The target is a CBS domain-containing protein from Microcoleaceae, and the sequence used here may be just one domain of it.

Target sequence: MSTTIYDNQHLLEQAIDLKPPVLPPDTPLKVAIAAMTEASASCVLIAFERQPIGILTERDVVEITASEIPLAGLTISEVMTQQDI

The site combines helices and loops. It offers acidic side chains (E63, E68, E78, D84), hydrophobic ones (I64, I69, L74, V79) and exposed backbone. The binder is a 126-residue nanobody that reaches it with all three CDR loops.

Starting nanobody: QVQLVESGGGLVQAGGSLRLSCAASGRTSSIKVMGWFRQAPGKEREIVGAIYWRIGRTYYADSVRGRVTISRDYAQNTVYLQMNSLKPEDTAVYYCAASDRFVDLWSLETSPDVYWGQGTQVTVSS

All structures and outcomes here are model predictions, untested by experiment. Numbering runs sequentially along each chain, without an antibody scheme. Every change is to the nanobody, and every residue named from R59 through D84 is the target's. Each variant is built on and compared with the incumbent, the best design so far.

## Variant 1: R54->Y and R101->H

In CDR2, R54 rests on the target's E78 and hydrogen bonds to Q82 and the S77 backbone. In CDR3, R101 forms a salt bridge with E63 but lies against the like-charged R59.

Predicted affinity increases, and both changes carry forward. Y54 packs against E78 and Q82, H101 hydrogen bonds to E63, and the nanobody's F102 picks up I69. Relief of repulsion from R59 could contribute, but the two changes cannot be separated.

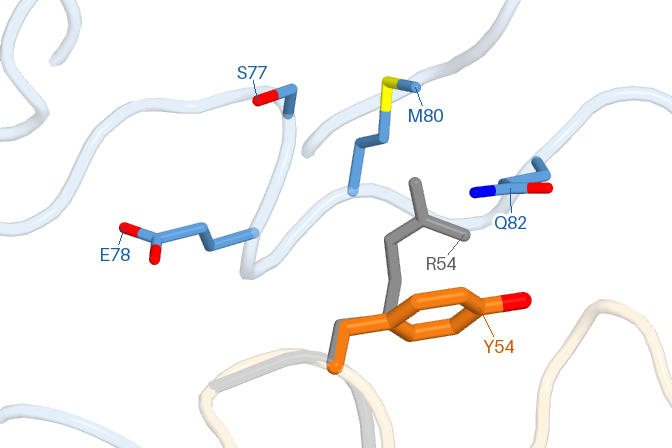
R54->Y near the target's S77, E78, M80 and Q82, with the old side chain gray, the new one orange and target residues blue. Each close-up shows one of several predicted models, with close polar atoms joined by dashes; the description keeps to bonds found in a majority of the models.

## Variant 2: Y52->V and Y54->W

Y52 in CDR2 leans on the target's I69, while Y54 lies against E78 and Q82.

Predicted affinity decreases sharply, and the model cannot place the nanobody with confidence. Valine may be too short, or tryptophan too bulky.

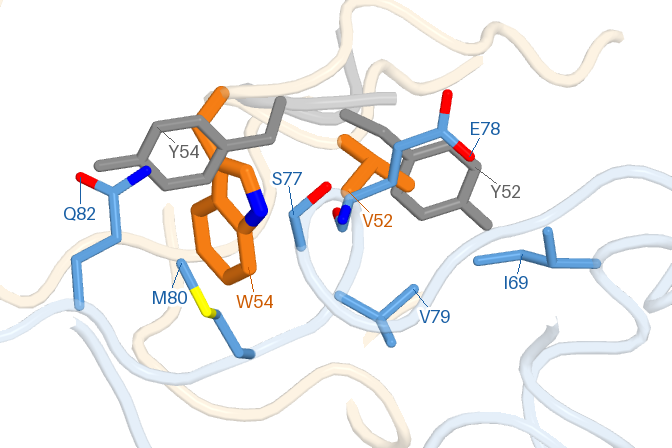
Y52->V and Y54->W with the target's I69, S77 to M80, and Q82.

## Variant 3: S29->G

S29 in CDR1 touches the target's Q82 and hydrogen bonds to its backbone and to D84.

Glycine increases predicted affinity and joins the incumbent. G29 bonds to Q82 backbone to backbone, and its main chain also reaches D84. Glycine's flexibility probably lets the loop settle against this stretch.

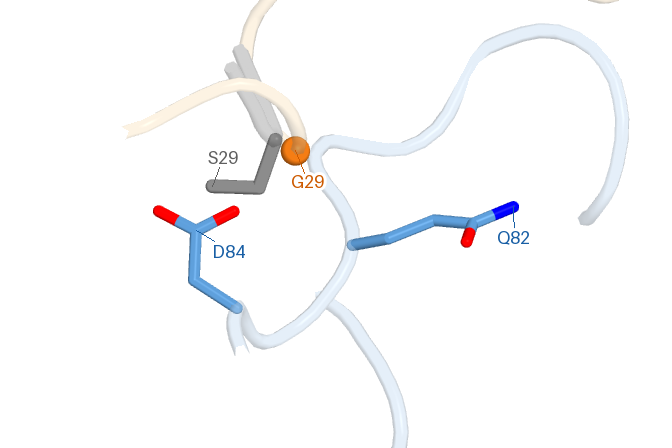
S29->G beside the target's Q82 and D84.

## Variant 4: S30->D and F102->E

S30 only grazes the target's T81. F102 packs among E63, I64, I69 and V79, with a backbone hydrogen bond to E63.

The pair brings a large decrease in predicted affinity, with no reliable pose. A carboxylate seems ill suited to a hydrophobic patch bordered by acids, though D30 may share the blame.

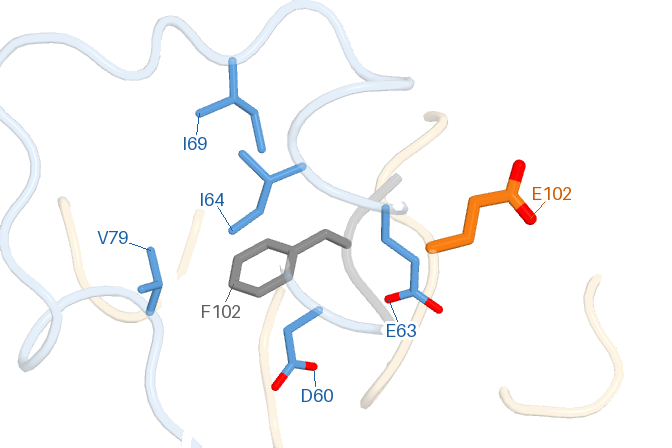
F102->E, laid onto the earlier design's pose, with the target's D60, E63, I64, I69 and V79.

## Variant 5: Y54->R and D100->L

Y54 contacts the target's E78 and Q82, hydrogen bonding to the latter. D100 in CDR3 has no lasting target contact.

Predicted affinity increases, making this the incumbent. The restored R54 keeps both partners, L100 stays off the target, and the nanobody's K32 loses a bond to the V79 backbone. The contacts do not explain the gain, though both changes make the nanobody more positive, which may suit an acidic site.

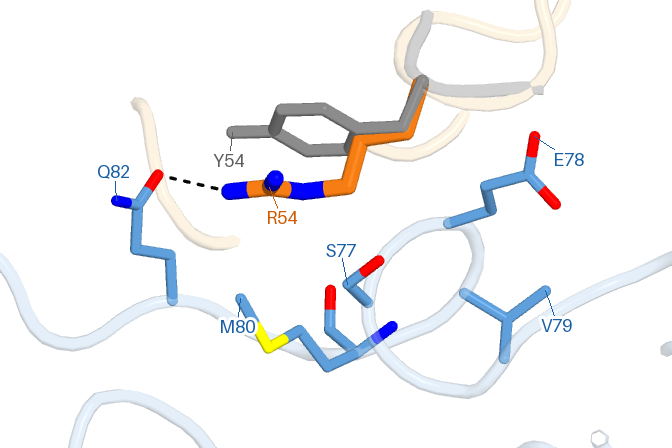
Y54->R near the target's S77 to M80, and Q82.

## Variant 6: I55->M and V103->L

I55 in CDR2 sits against the target's L74, E78 and V79. V103 just brushes S67.

Here predicted affinity decreases steeply. M55 trades V79 for I69, and L103 presses on E63 and S67. Despite a new salt bridge from the nanobody's K32 to D60, its D104 loses S67 and E68, so the longer side chains may be displacing CDR3.

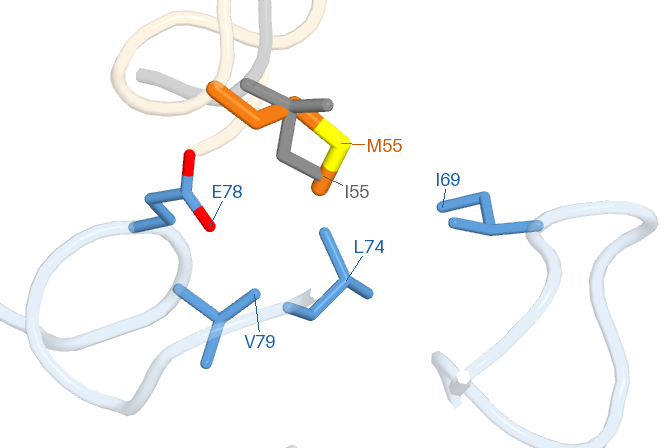
I55->M among the target's I69, L74, E78 and V79.

## Variant 7: D104->K

D104 touches the target's S67 and hydrogen bonds to the backbone of E68, itself an acid.

With lysine, predicted affinity increases, and the change is kept. K104 packs on both residues and forms a salt bridge with E68. The nanobody's W106 leaves E68, but the backbones of F102 and V103 now bond to S67. Matching the target's charge appears to seat the loop better.

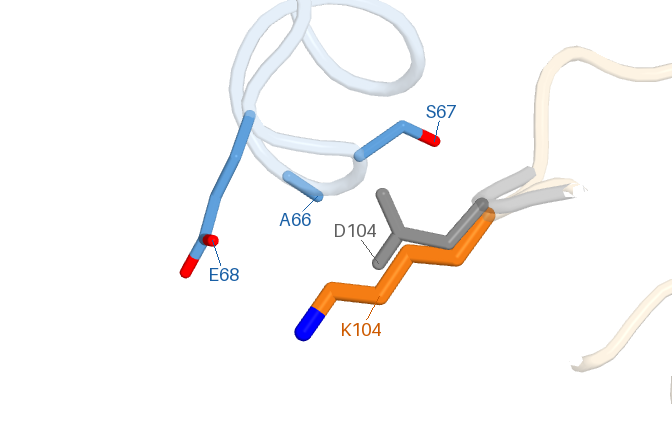
D104->K beside the target's A66, S67 and E68.

## Variant 8: Y52->K

Y52 packs against the target's I69.

The result is a large decrease in predicted affinity. K52 still reaches I69, but F102 and V103 lose their backbone bonds to S67. Tyrosine may help brace CDR3 in a way that a flexible, charged chain cannot.

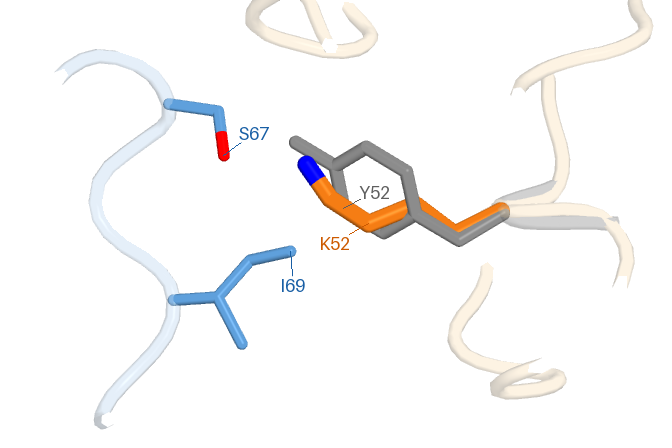
Y52->K near the target's S67 and I69, with the old binder laid onto the new pose.

## Variant 9: G26->I and K104->H

G26 in CDR1 makes no steady target contact, while K104 holds the salt bridge to E68.

Predicted affinity decreases. H104 hydrogen bonds to E68 and the S67 backbone, without a salt bridge. I26 stays off the target, yet CDR1 rearranges: S30 and K32 gain contacts while G29 loses its bond to Q82. Either loss could be responsible.

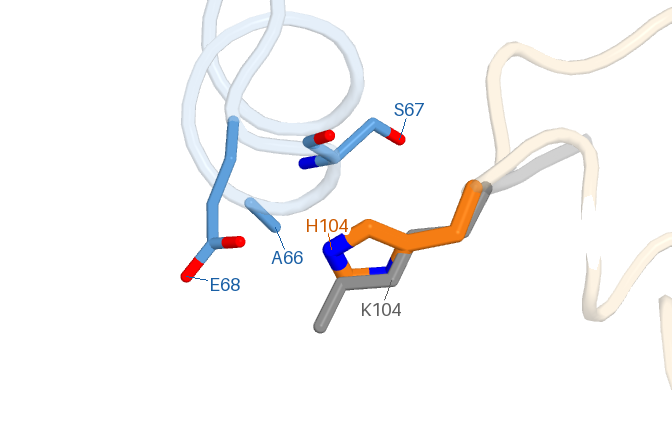
K104->H beside the target's A66, S67 and E68.

## Variant 10: F102->L

F102 packs on the target's E63, I64 and V79, and its backbone bonds to E63 and S67.

This single change decreases predicted affinity greatly. L102 retains I64 and V79 but loses E63 and S67, and V103 lets go of S67 too. Hydrophobicity alone seems insufficient: the ring probably fills the space that sets the loop's position.

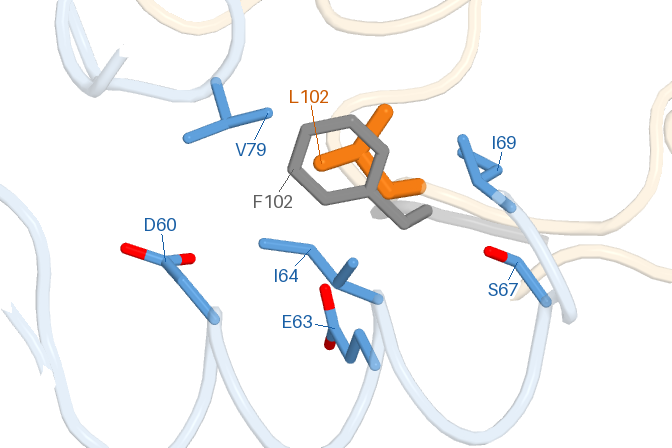
F102->L among the target's D60, E63, I64, S67, I69 and V79.

## Variant 11: G29->L and R54->S

G29 bonds to the target's Q82 backbone. R54 rests on E78 and bonds to Q82 and the S77 backbone.

Together these decrease predicted affinity. L29 packs on Q82 and D84 without the backbone bond, and S54 keeps only E78. Hydrogen bonds vanish at both positions, so the cost could lie at either.

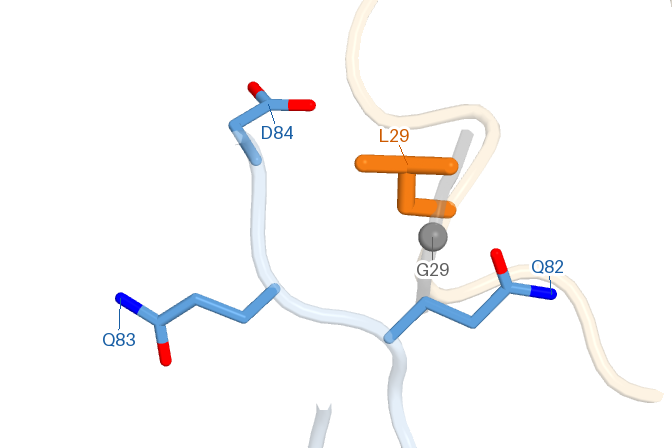
G29->L beside the target's Q82, Q83 and D84.

## Variant 12: T28->E and R54->N

T28 in CDR1 has no regular partner on the target, whereas R54 contacts S77, E78 and Q82.

Predicted affinity is essentially unchanged, and the incumbent stays. E28 lands near the like-charged D84, N54 touches only E78, and I55 gains I69. Arginine's hydrogen bonds look dispensable, which tentatively points to L29 as the problem in variant 11.

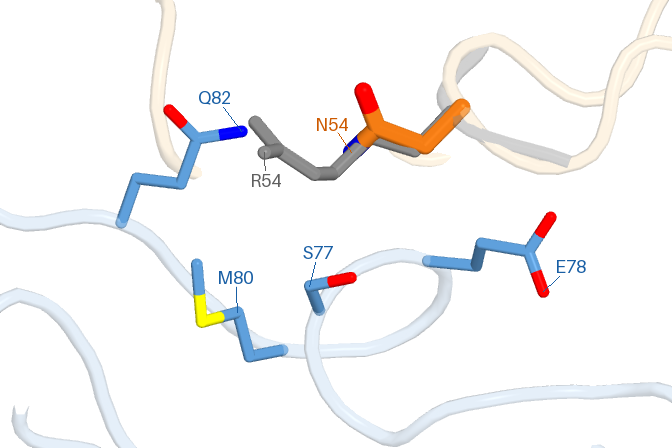
R54->N near the target's S77, E78, M80 and Q82.

## Variant 13: I55->V and K104->R

I55 touches the target's L74, E78 and V79, and K104 pairs with E68.

A decrease in predicted affinity follows. The shorter V55 misses V79. R104 keeps the salt bridge but no longer packs on E68, and F102 and V103 lose their bonds to S67. Either change may loosen the fit.

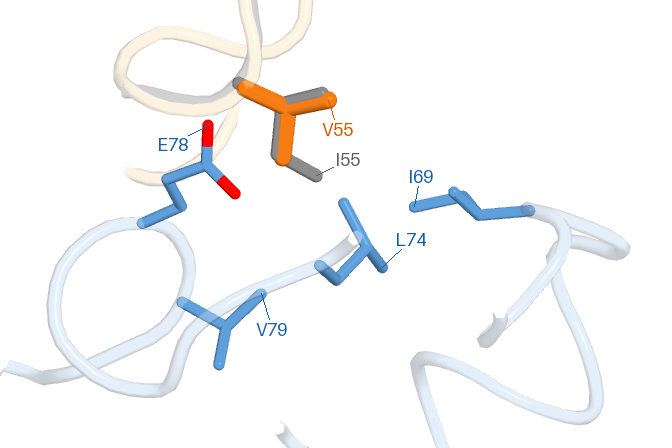
I55->V among the target's I69, L74, E78 and V79.

## Variant 14: F102->Y and K104->H

F102 lies against the target's E63, I64 and V79, while K104 contacts S67 and E68.

Predicted affinity decreases. Y102 preserves phenylalanine's contacts, adding I69 and a hydrogen bond to the V79 backbone, but the nanobody's K32 loses its bond to M80. H104 again gives up the salt bridge, so tyrosine may not be at fault.

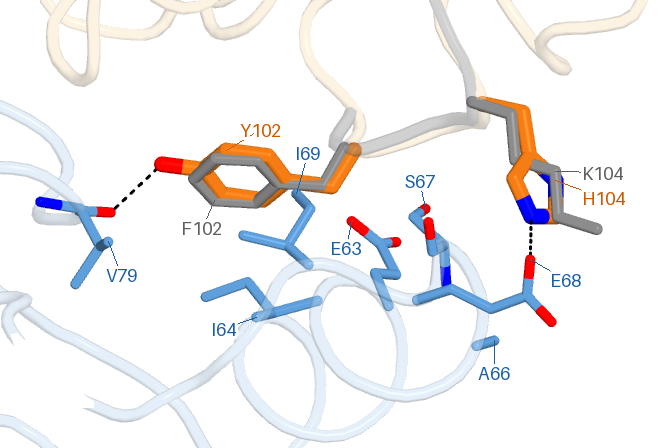
F102->Y and K104->H with the target's E63, I64, A66 to I69, and V79.

## Variant 15: F102->R

F102 covers the target's I64 and V79, next to the acidic E63.

Arginine decreases predicted affinity drastically and leaves the pose uncertain. The nearby acids apparently cannot compensate for putting a charge against hydrophobic side chains.

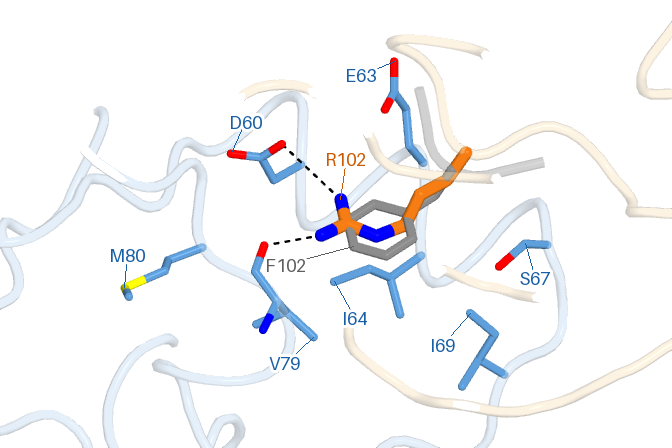
F102->R with the target's D60, E63, I64, S67, I69, V79 and M80.

## Variant 16: H101->R

H101 packs on the target's E63 and hydrogen bonds to it.

Predicted affinity holds about level, so histidine stays. R101 regains the salt bridge with E63 along with its closeness to R59, and the two effects may cancel. This weakens the case that histidine drove the gain in variant 1.

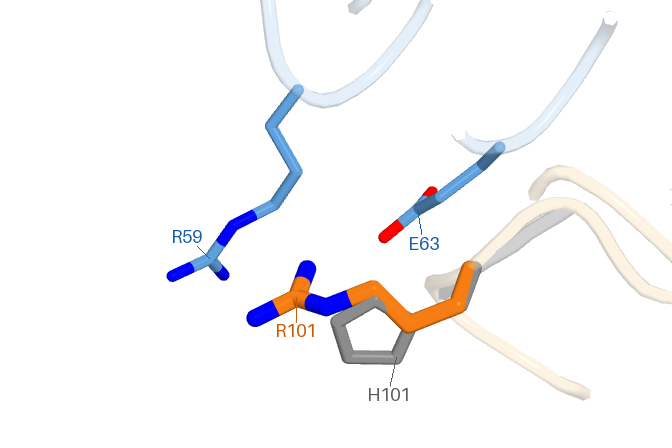
H101->R beside the target's R59 and E63.

## Variant 17: R57->G and F102->I

R57 in CDR2 skims the target's I69, P70, A72 and L74. F102 contacts E63, I64, S67 and V79.

Predicted affinity decreases by a wide margin, and no trustworthy pose emerges. Losing the ring is a plausible cause, given the leucine result, but G57 is never tested alone.

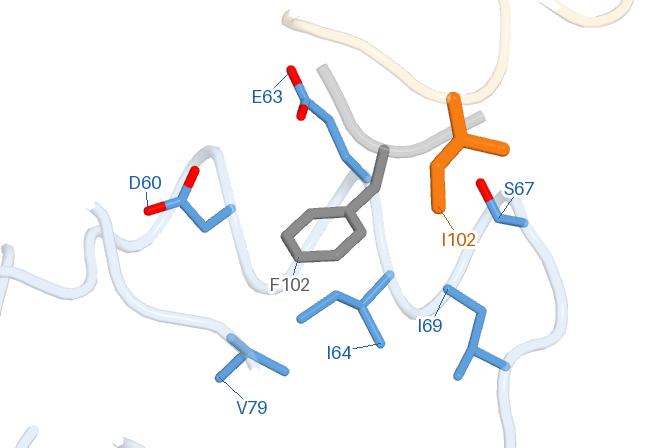
F102->I, laid onto the earlier design's pose, with the target's D60, E63, I64, S67, I69 and V79.

## Variant 18: Y52->W

Y52's packing partner on the target is I69.

Tryptophan decreases predicted affinity, though less than lysine does. W52 keeps I69 and I55 gains it, but F102 and V103 again lose their bonds to S67. A ring may help here, with tyrosine the better size.

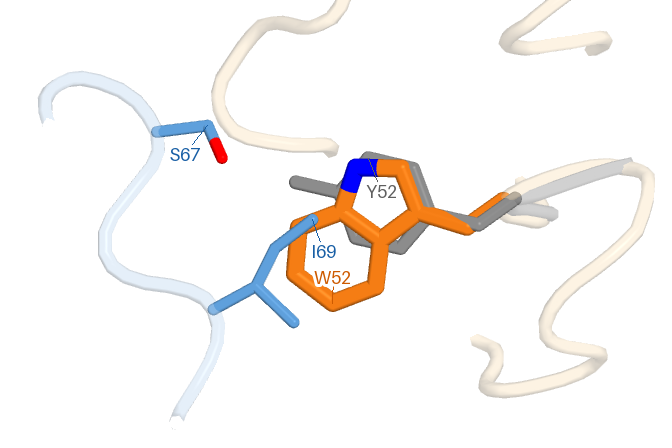
Y52->W near the target's S67 and I69.

## What the target wants

The best design is variant 7, carrying S29->G, D100->L, R101->H and D104->K. Its interface is confidently modelled, and its predicted affinity is far above that of the start.

Best design: QVQLVESGGGLVQAGGSLRLSCAASGRTGSIKVMGWFRQAPGKEREIVGAIYWRIGRTYYADSVRGRVTISRDYAQNTVYLQMNSLKPEDTAVYYCAASLHFVKLWSLETSPDVYWGQGTQVTVSS

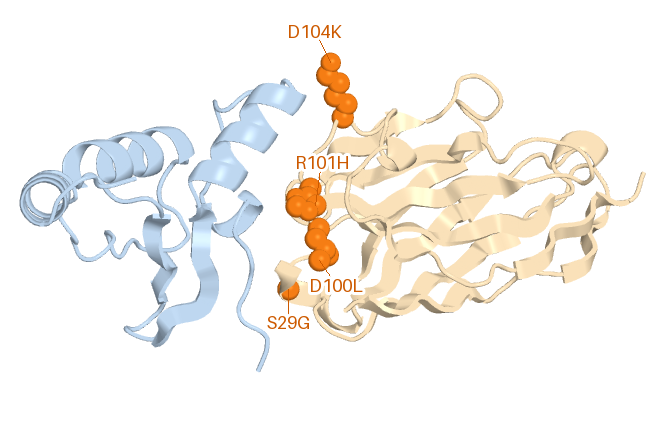
The whole complex, with the target pale blue, the nanobody pale orange and side chains that differ from the start as orange spheres.

The predictions favor an interface centered on CDR3: phenylalanine at 102 against the target's I64 and V79, lysine at 104 paired with E68, and backbone bonds from 102 and 103 to S67. Position 101 accepts histidine or arginine beside E63.

In CDR2, they favor tyrosine at 52 against I69 and, less certainly, isoleucine at 55 reaching L74 and V79. Position 54 appears more forgiving. In CDR1, glycine at 29 suits backbone pairing with Q82, while K32, never varied, bonds to M80 and T81.

They argue against charged or aliphatic replacements at 102, aspartate at 104, and lysine or tryptophan at 52. Extra contacts are no guarantee of higher predicted affinity, especially when CDR3 loses its hold on the target's S67.